# A minibinder against Vibrio quinol monooxygenase

The starting design is an 88-residue minibinder that lays its third helix across helices, strands and loops of its target, quinol monooxygenase from Vibrio. Nothing here is measured in the laboratory: structures and binding effects alike are computed.

Target sequence: MIHLTATFHAQPGKEQQLKEVLTQALEPTRHEEGCVRYQLFQDKDNASHFVFQEQFKDQEAFEFHGKTEHFARLINQIENLLECEPKLAFFNEL

Starting binder sequence: MTRPEKDRKYRGIYDRKLATVMALKARLERARTGPEAIMRRIEGVIDEMNEVIARAGGDKGQQLNGELYVASMSVMLAYARALRRAAQ

Co-folded model of the target and the binder:
Amino acid sequence: MIHLTATFHAQPGKEQQLKEVLTQALEPTRHEEGCVRYQLFQDKDNASHFVFQEQFKDQEAFEFHGKTEHFARLINQIENLLECEPKLAFFNEL
Amino acid sequence: MTRPEKDRKYRGIYDRKLATVMALKARLERARTGPEAIMRRIEGVIDEMNEVIARAGGDKGQQLNGELYVASMSVMLAYARALRRAAQ
């Protein structure tokens, strides 16, 4: 089981665009056989701050996710919307 | 070879290859030649890193796989930006 968060920060004035693009990734990712959880959150106090909570069955499922067309499309669509590099953190479930 | 020795060996090989990827990414960010050629070189090194991760296996392999995913996302963003600049 692979558990991670992915954090994105929109450039000033790009919050709505980033929200729309990130939201479009939800359905295709959730349809991956190995996707267990894929949820998107926007910070209540900072409209530029977005977090995915992600869970995949195993390492193979996680590698598959990174090679999908919809993931590549997401990356291409966000490249000019971000204030800084995305931040990922990996976790052990207790 | 003991497990700690194996882990240390593959961490070392991974780190050297990652340094190569980061150097190529820096060139991609400042590209004066076609970004596609630079990206092909990066992809080749990443393929080698995936082999290193597979050989490492276990908890170390899982750790290195997560680190490579982070680096790969960074590279893909740099490439997307390079393509956009080239299209201007």

At one end of that helix, binder Q62 touches target I2, and binder N65 meets target Q59 and E63. In the middle, binder Y69, V70, M73, M76 and L77 cover a largely hydrophobic patch that includes target F62, F71, I75, P86 and L88. At the other end, binder A80, R81 and R84 gather around target E79, while binder S74 and R81 reach target E85.

Each mutant carries one substitution in the binder and is compared with the working design, the best so far.

## The hydrophobic face of helix 3

How does binding shift, if at all, with L77→V? It is predicted to shift downward. The leucine rests against target I75, I78, E79, L82 and P86, whereas the mutant cannot be placed reliably. Valine is shorter and branches next to the backbone, so it may fit this hollow less well. L77 stays.

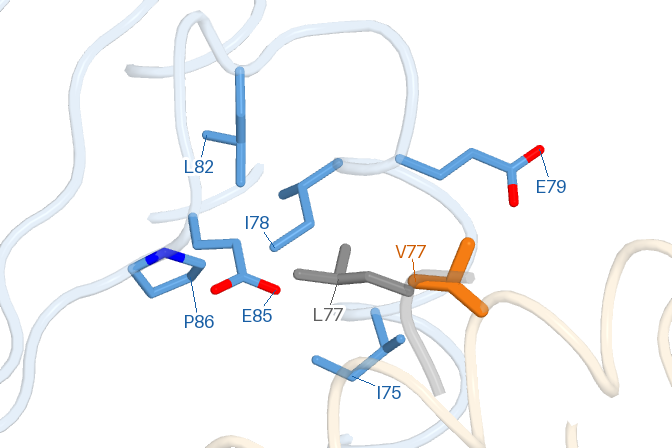
L77→V near target I75, I78, E79, L82 and P86, with the old side chain gray, the new one orange and target residues blue. The close-ups each come from a single predicted structure, whose polar contacts are dashed; a bond that most other predictions lack is treated as absent in the text.

Would you expect G66→M to destabilise the complex? No, the complex is likely stabilised by a wide margin. Glycine only grazes target F90, while methionine lies against both I2 and F90 on the target's strands. Binder V70 also gains contact with F90, although binder S74 loses its hydrogen bond to target E85. Covering this nonpolar surface probably outweighs that loss, and M66 joins the working design.

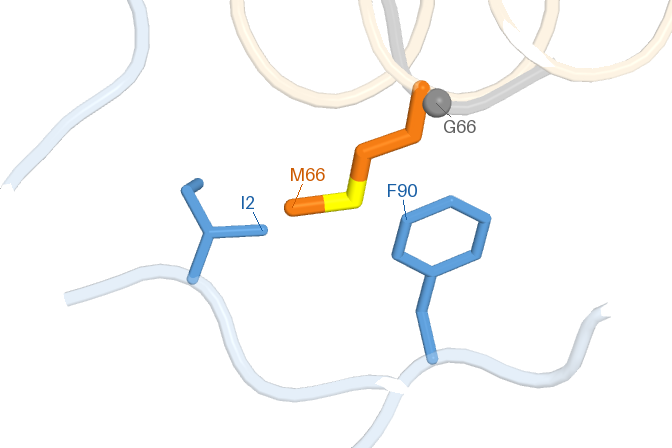
G66→M beside target I2 and F90.

Does the L77→W mutant retain less affinity than the working design? Yes, it is predicted to retain far less. Leucine sits among target I75, I78, E79 and P86, and no dependable arrangement emerges with tryptophan. Its rigid double ring may be too bulky for the site, so leucine is kept.

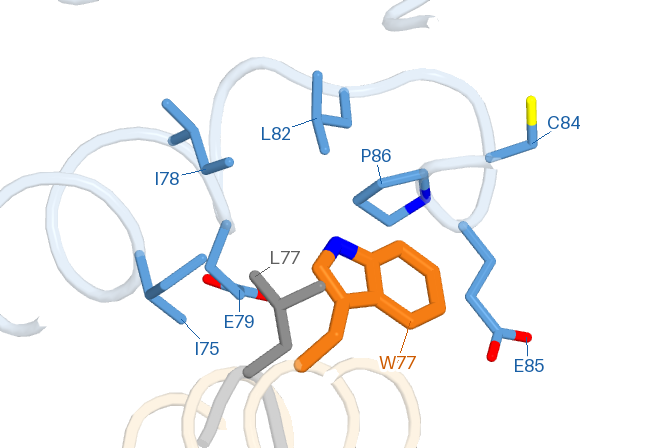
L77→W among target I75, I78, E79, L82 and P86.

Is M66→I an upgrade for binding? No, it is a predicted downgrade. Isoleucine keeps the contact with target F90 but loses I2, and binder Y69 slips away from target H65 and F71. Methionine's longer, unbranched chain seems better able to span I2 and F90, and it remains.

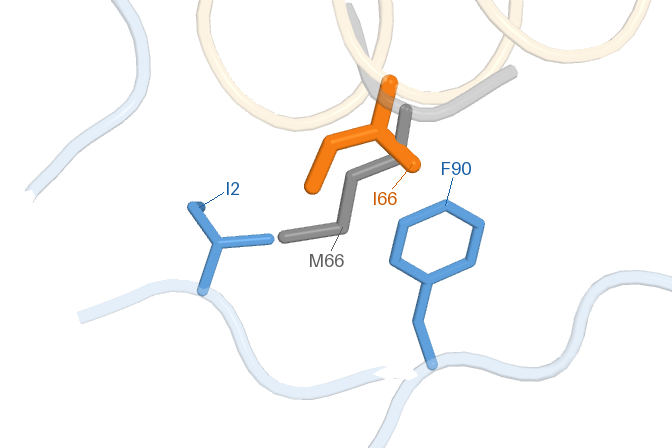
M66→I with target I2 and F90.

Might the Y69→N mutant bind more poorly? Yes, much poorer binding is expected. Tyrosine touches target F62, H65, F71 and L88, of which asparagine keeps only F62. Binder S74 regains its hydrogen bond to target E85, but this apparently cannot make up for trading a broad aromatic ring for a small polar amide. Y69 stays.

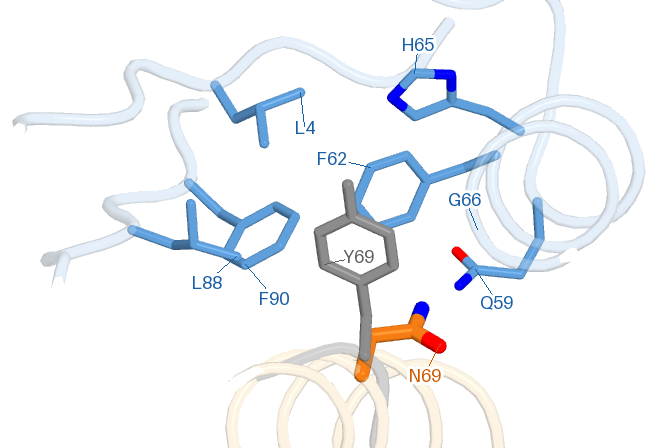
Y69→N near target F62, H65, G66 and L88.

Which way, if either, does binding move with M73→S? It moves sharply downward in the prediction. Methionine nestles among target F71, I75, P86 and L88, while the mutant's placement is uncertain. A small polar serine probably leaves this nonpolar patch poorly covered. M73 is retained.

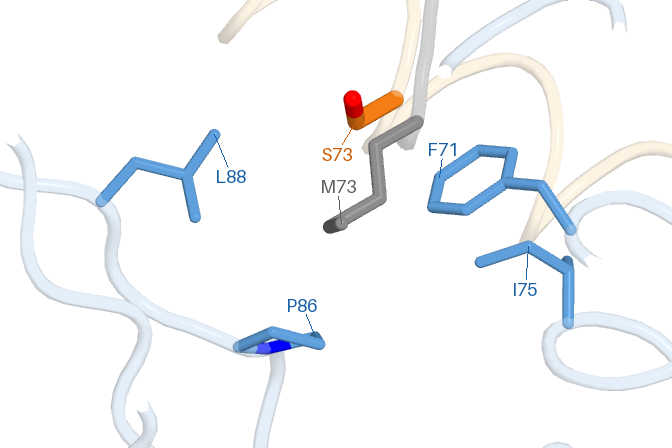
M73→S facing target F71, I75, P86 and L88.

Would you expect M76→I to destabilise the complex? Yes, it is likely destabilised severely. Methionine lies along F71, A72 and I75 on a target helix, and the mutant gives no trustworthy structure to compare. Isoleucine is also hydrophobic, so its branched shape may be the difficulty. The working design keeps M76.

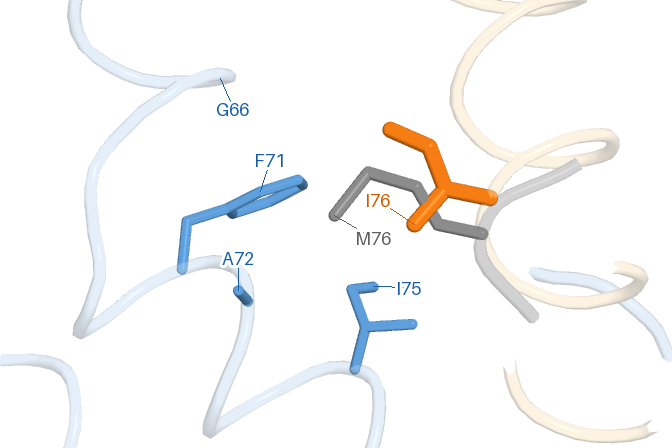
M76→I alongside target F71, A72 and I75.

## The two ends of helix 3

Does the R81→N mutant hold less affinity than the working design? Yes, its computed affinity is far lower. Arginine leans on target E79, hydrogen-bonds to that residue's backbone and forms a salt bridge with target E85. The mutant's contacts are uncertain, but a short, neutral asparagine presumably offers much less to this acidic edge. R81 stays.

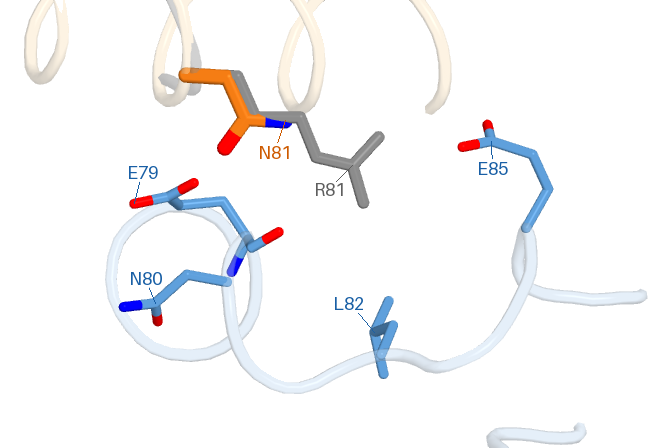
R81→N, laid onto the earlier design's pose, near target E79, N80, L82 and E85.

Is Q62→Y an upgrade over the working design? No, it is modelled as a large downgrade. In the working design, glutamine just brushes target Q59. Tyrosine gains contact with target I2, but binder Y69 loses target H65 and F71. Accommodating a ring at the edge may disturb more valuable packing in the middle, and Q62 is kept.

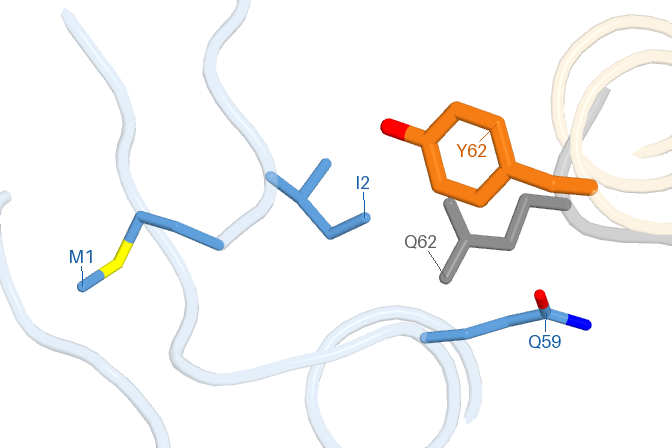
Q62→Y beside target M1, I2 and Q59.

Might R81→M be expected to weaken binding? Yes, far weaker binding is expected. Arginine engages target E79 and E85, whereas the mutant settles into no convincing position. Methionine has much of arginine's length without its charge or hydrogen-bond donors, which suggests that length alone is insufficient. Arginine remains.

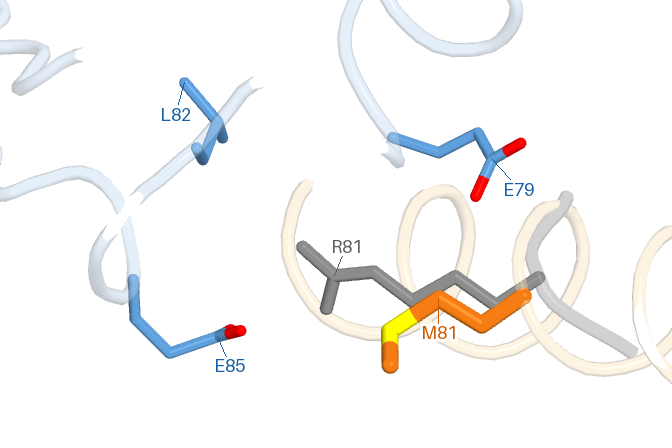
R81→M, overlaid on the earlier design's pose, with target E79, L82 and E85.

## Along the target helix from F71 to E79

How does binding shift, if at all, with M76→L? It is predicted to fall steeply. Leucine preserves methionine's contacts with target F71 and I75 but misses A72. This small change does not fully explain so large a drop, though methionine's flexibility may help it follow the helix surface. M76 stays.

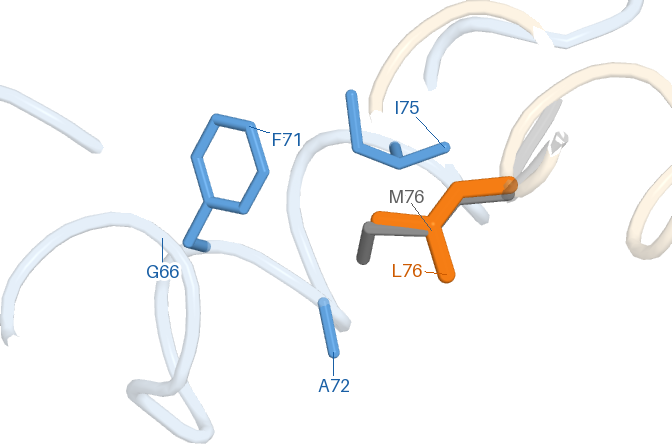
M76→L near target F71, A72 and I75.

Would you expect A80→Q to destabilise the complex? Yes, it is likely much less stable. Glutamine touches target N76 and E79, just as alanine does. However, binder L77 loses target I78, binder R81 loses its hydrogen bond to the target E79 backbone, and binder R84 stops resting against E79. The larger side chain may hold its neighbours away from the target, so A80 is retained.

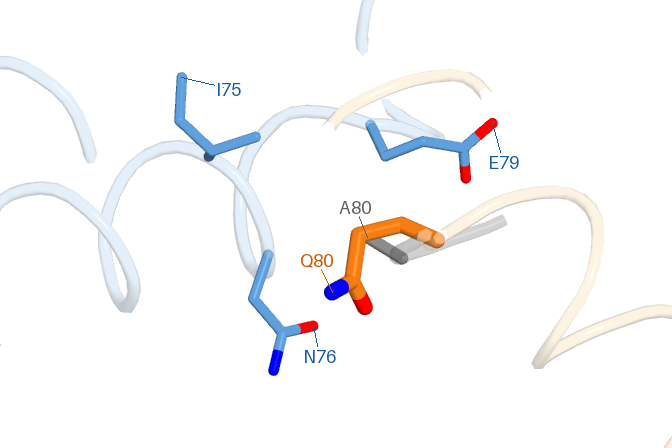
A80→Q opposite target I75, N76 and E79.

Does the A80→G mutant retain less affinity? Yes, much less is predicted. Glycine loses target N76 and hardly reaches E79. Binder R81 and R84 both lose their packing against E79, and R81 its hydrogen bond to that backbone. Alanine's methyl group probably fills a tight space while steadying the helix, and alanine stays.

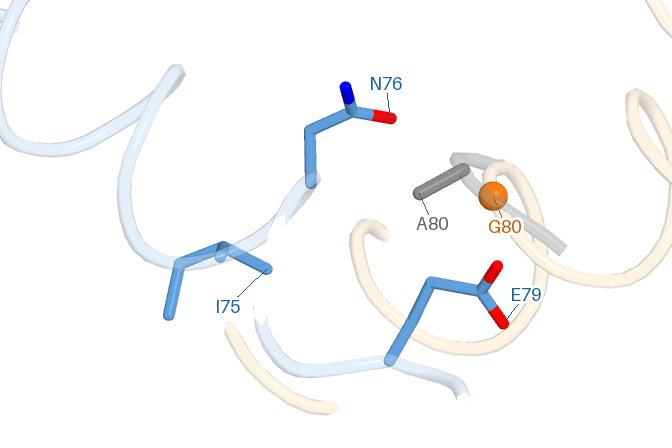
A80→G with target I75, N76 and E79.

Is M76→F an upgrade for binding? No, the prediction is a major downgrade. Methionine covers target F71, A72 and I75, but the mutant has no reliable bound position. Together with isoleucine and leucine, phenylalanine suggests that this site favors a slender, flexible chain over other hydrophobic shapes. M76 is kept.

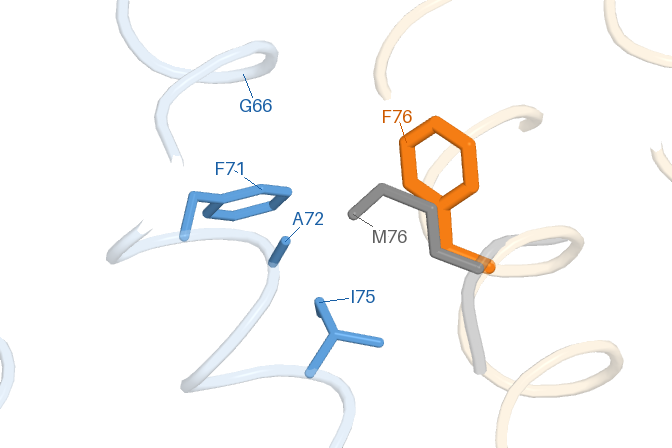
M76→F beside target F71, A72 and I75.

Might the M73→L mutant bind more poorly? Yes, it is expected to bind far more poorly. Methionine meets target F71, I75, P86 and L88, while leucine's contacts cannot be established with confidence. The two are similar in size and hydrophobicity, so leucine's particular shape may be responsible. M73 remains.

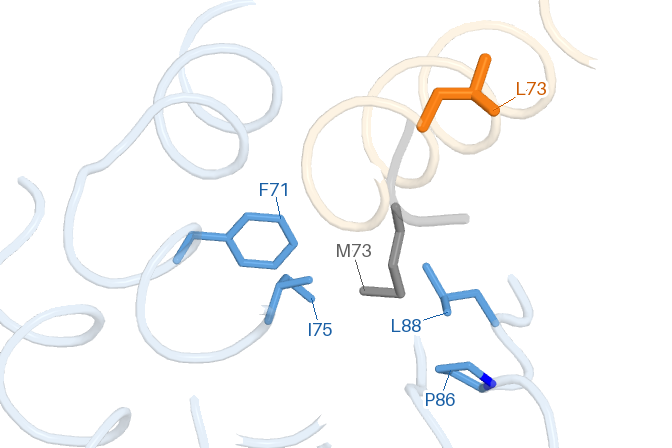
M73→L, laid onto the earlier design's pose, among target F71, I75, P86 and L88.

## The polar rim around target E63

Which way, if either, does binding move with N65→S? It is predicted to move upward. Asparagine rests against target Q59 and E63. Serine keeps the Q59 contact and forms a hydrogen bond to E63, plausibly because its short side chain places a hydroxyl well for the carboxylate. S65 is carried forward alongside M66.

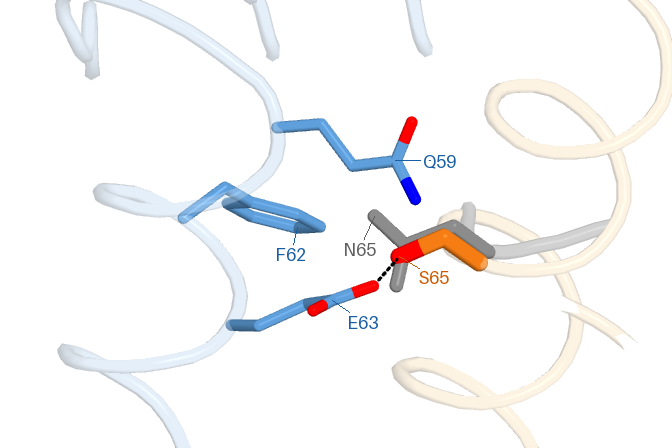
N65→S near target Q59, F62 and E63.

Would you expect N50→Y to destabilise the complex? No, the complex is likely stabilised. From binder helix 2, asparagine scarcely reaches target K67, whereas tyrosine lies against both E63 and K67, perhaps covering their side-chain carbons with its ring. This apparently outweighs the loss of binder L77's contacts with target I78 and L82, and of binder R81's hydrogen bond to the target E79 backbone. Y50 joins the working design.

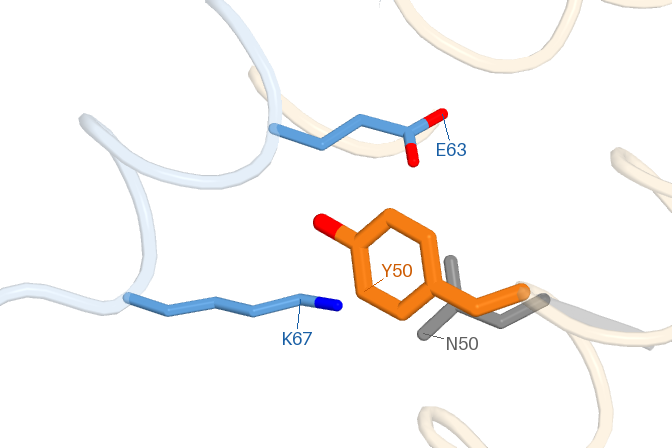
N50→Y beside target E63 and K67.

## The patch between target F71 and L88

Is M73→V an upgrade over the working design? No, it is predicted to be a sideways move. Valine keeps target F71 and L88 but gives up I75 and P86. Binder Y69 also loses a hydrogen bond to target H65, and binder V70 its contact with target F90. The contacts do not explain why valine is tolerated, and serine and leucine were tested in a design lacking S65 and Y50. M73 stays.

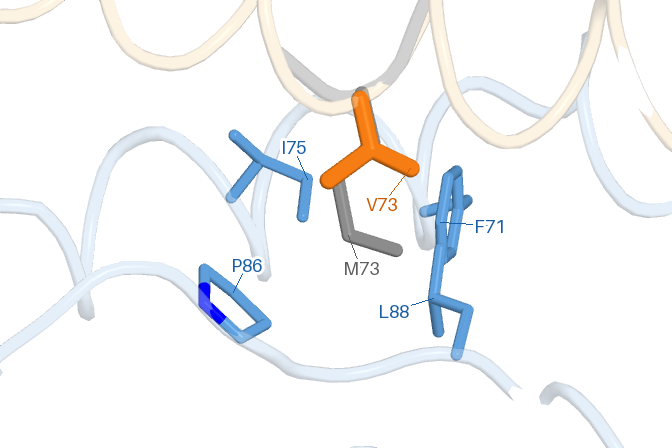
M73→V facing target F71, I75, P86 and L88.

## The whole interface

The best design in the series combines N50→Y + N65→S + G66→M. It is predicted to bind far better than the start, and its interface is modelled with confidence.

Final binder sequence: MTRPEKDRKYRGIYDRKLATVMALKARLERARTGPEAIMRRIEGVIDEMYEVIARAGGDKGQQLSMELYVASMSVMLAYARALRRAAQ

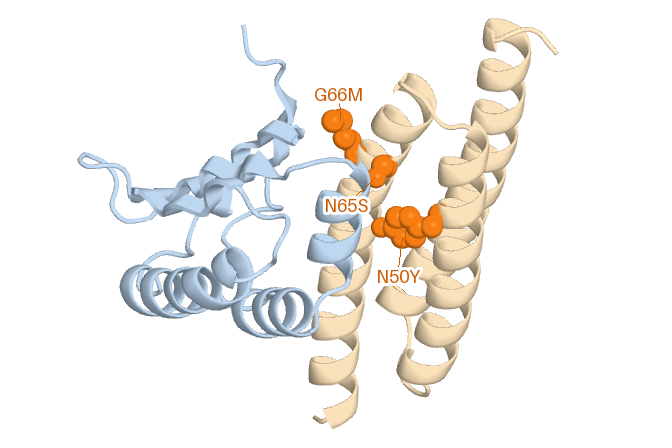
The final complex, with the target pale blue, the binder pale orange and side chains that differ from the start as orange spheres.

The predictions favor a helix with a closely fitted hydrophobic face. On the binder, that means methionine at 66 to span target I2 and F90, tyrosine at 69 against target F62 and F71, methionine at 76 along target F71, A72 and I75, and leucine at 77 between target I75 and P86. Binder position 73 suits methionine, with valine about equal in the one setting tested.

Around this face, they favor tyrosine at binder position 50 against target E63 and K67, serine at 65 to hydrogen-bond with target E63, a compact alanine at 80, and a positively charged arginine at 81 for target E79 and E85.

They disfavor small polar residues at binder positions 69 and 73, neutral replacements at 81, tyrosine at 62, glycine at 66 or 80, and glutamine at 80. Hydrophobic residues are not freely interchangeable either: isoleucine at 66, leucine at 73, isoleucine, leucine or phenylalanine at 76, and valine or tryptophan at 77 all lower predicted binding.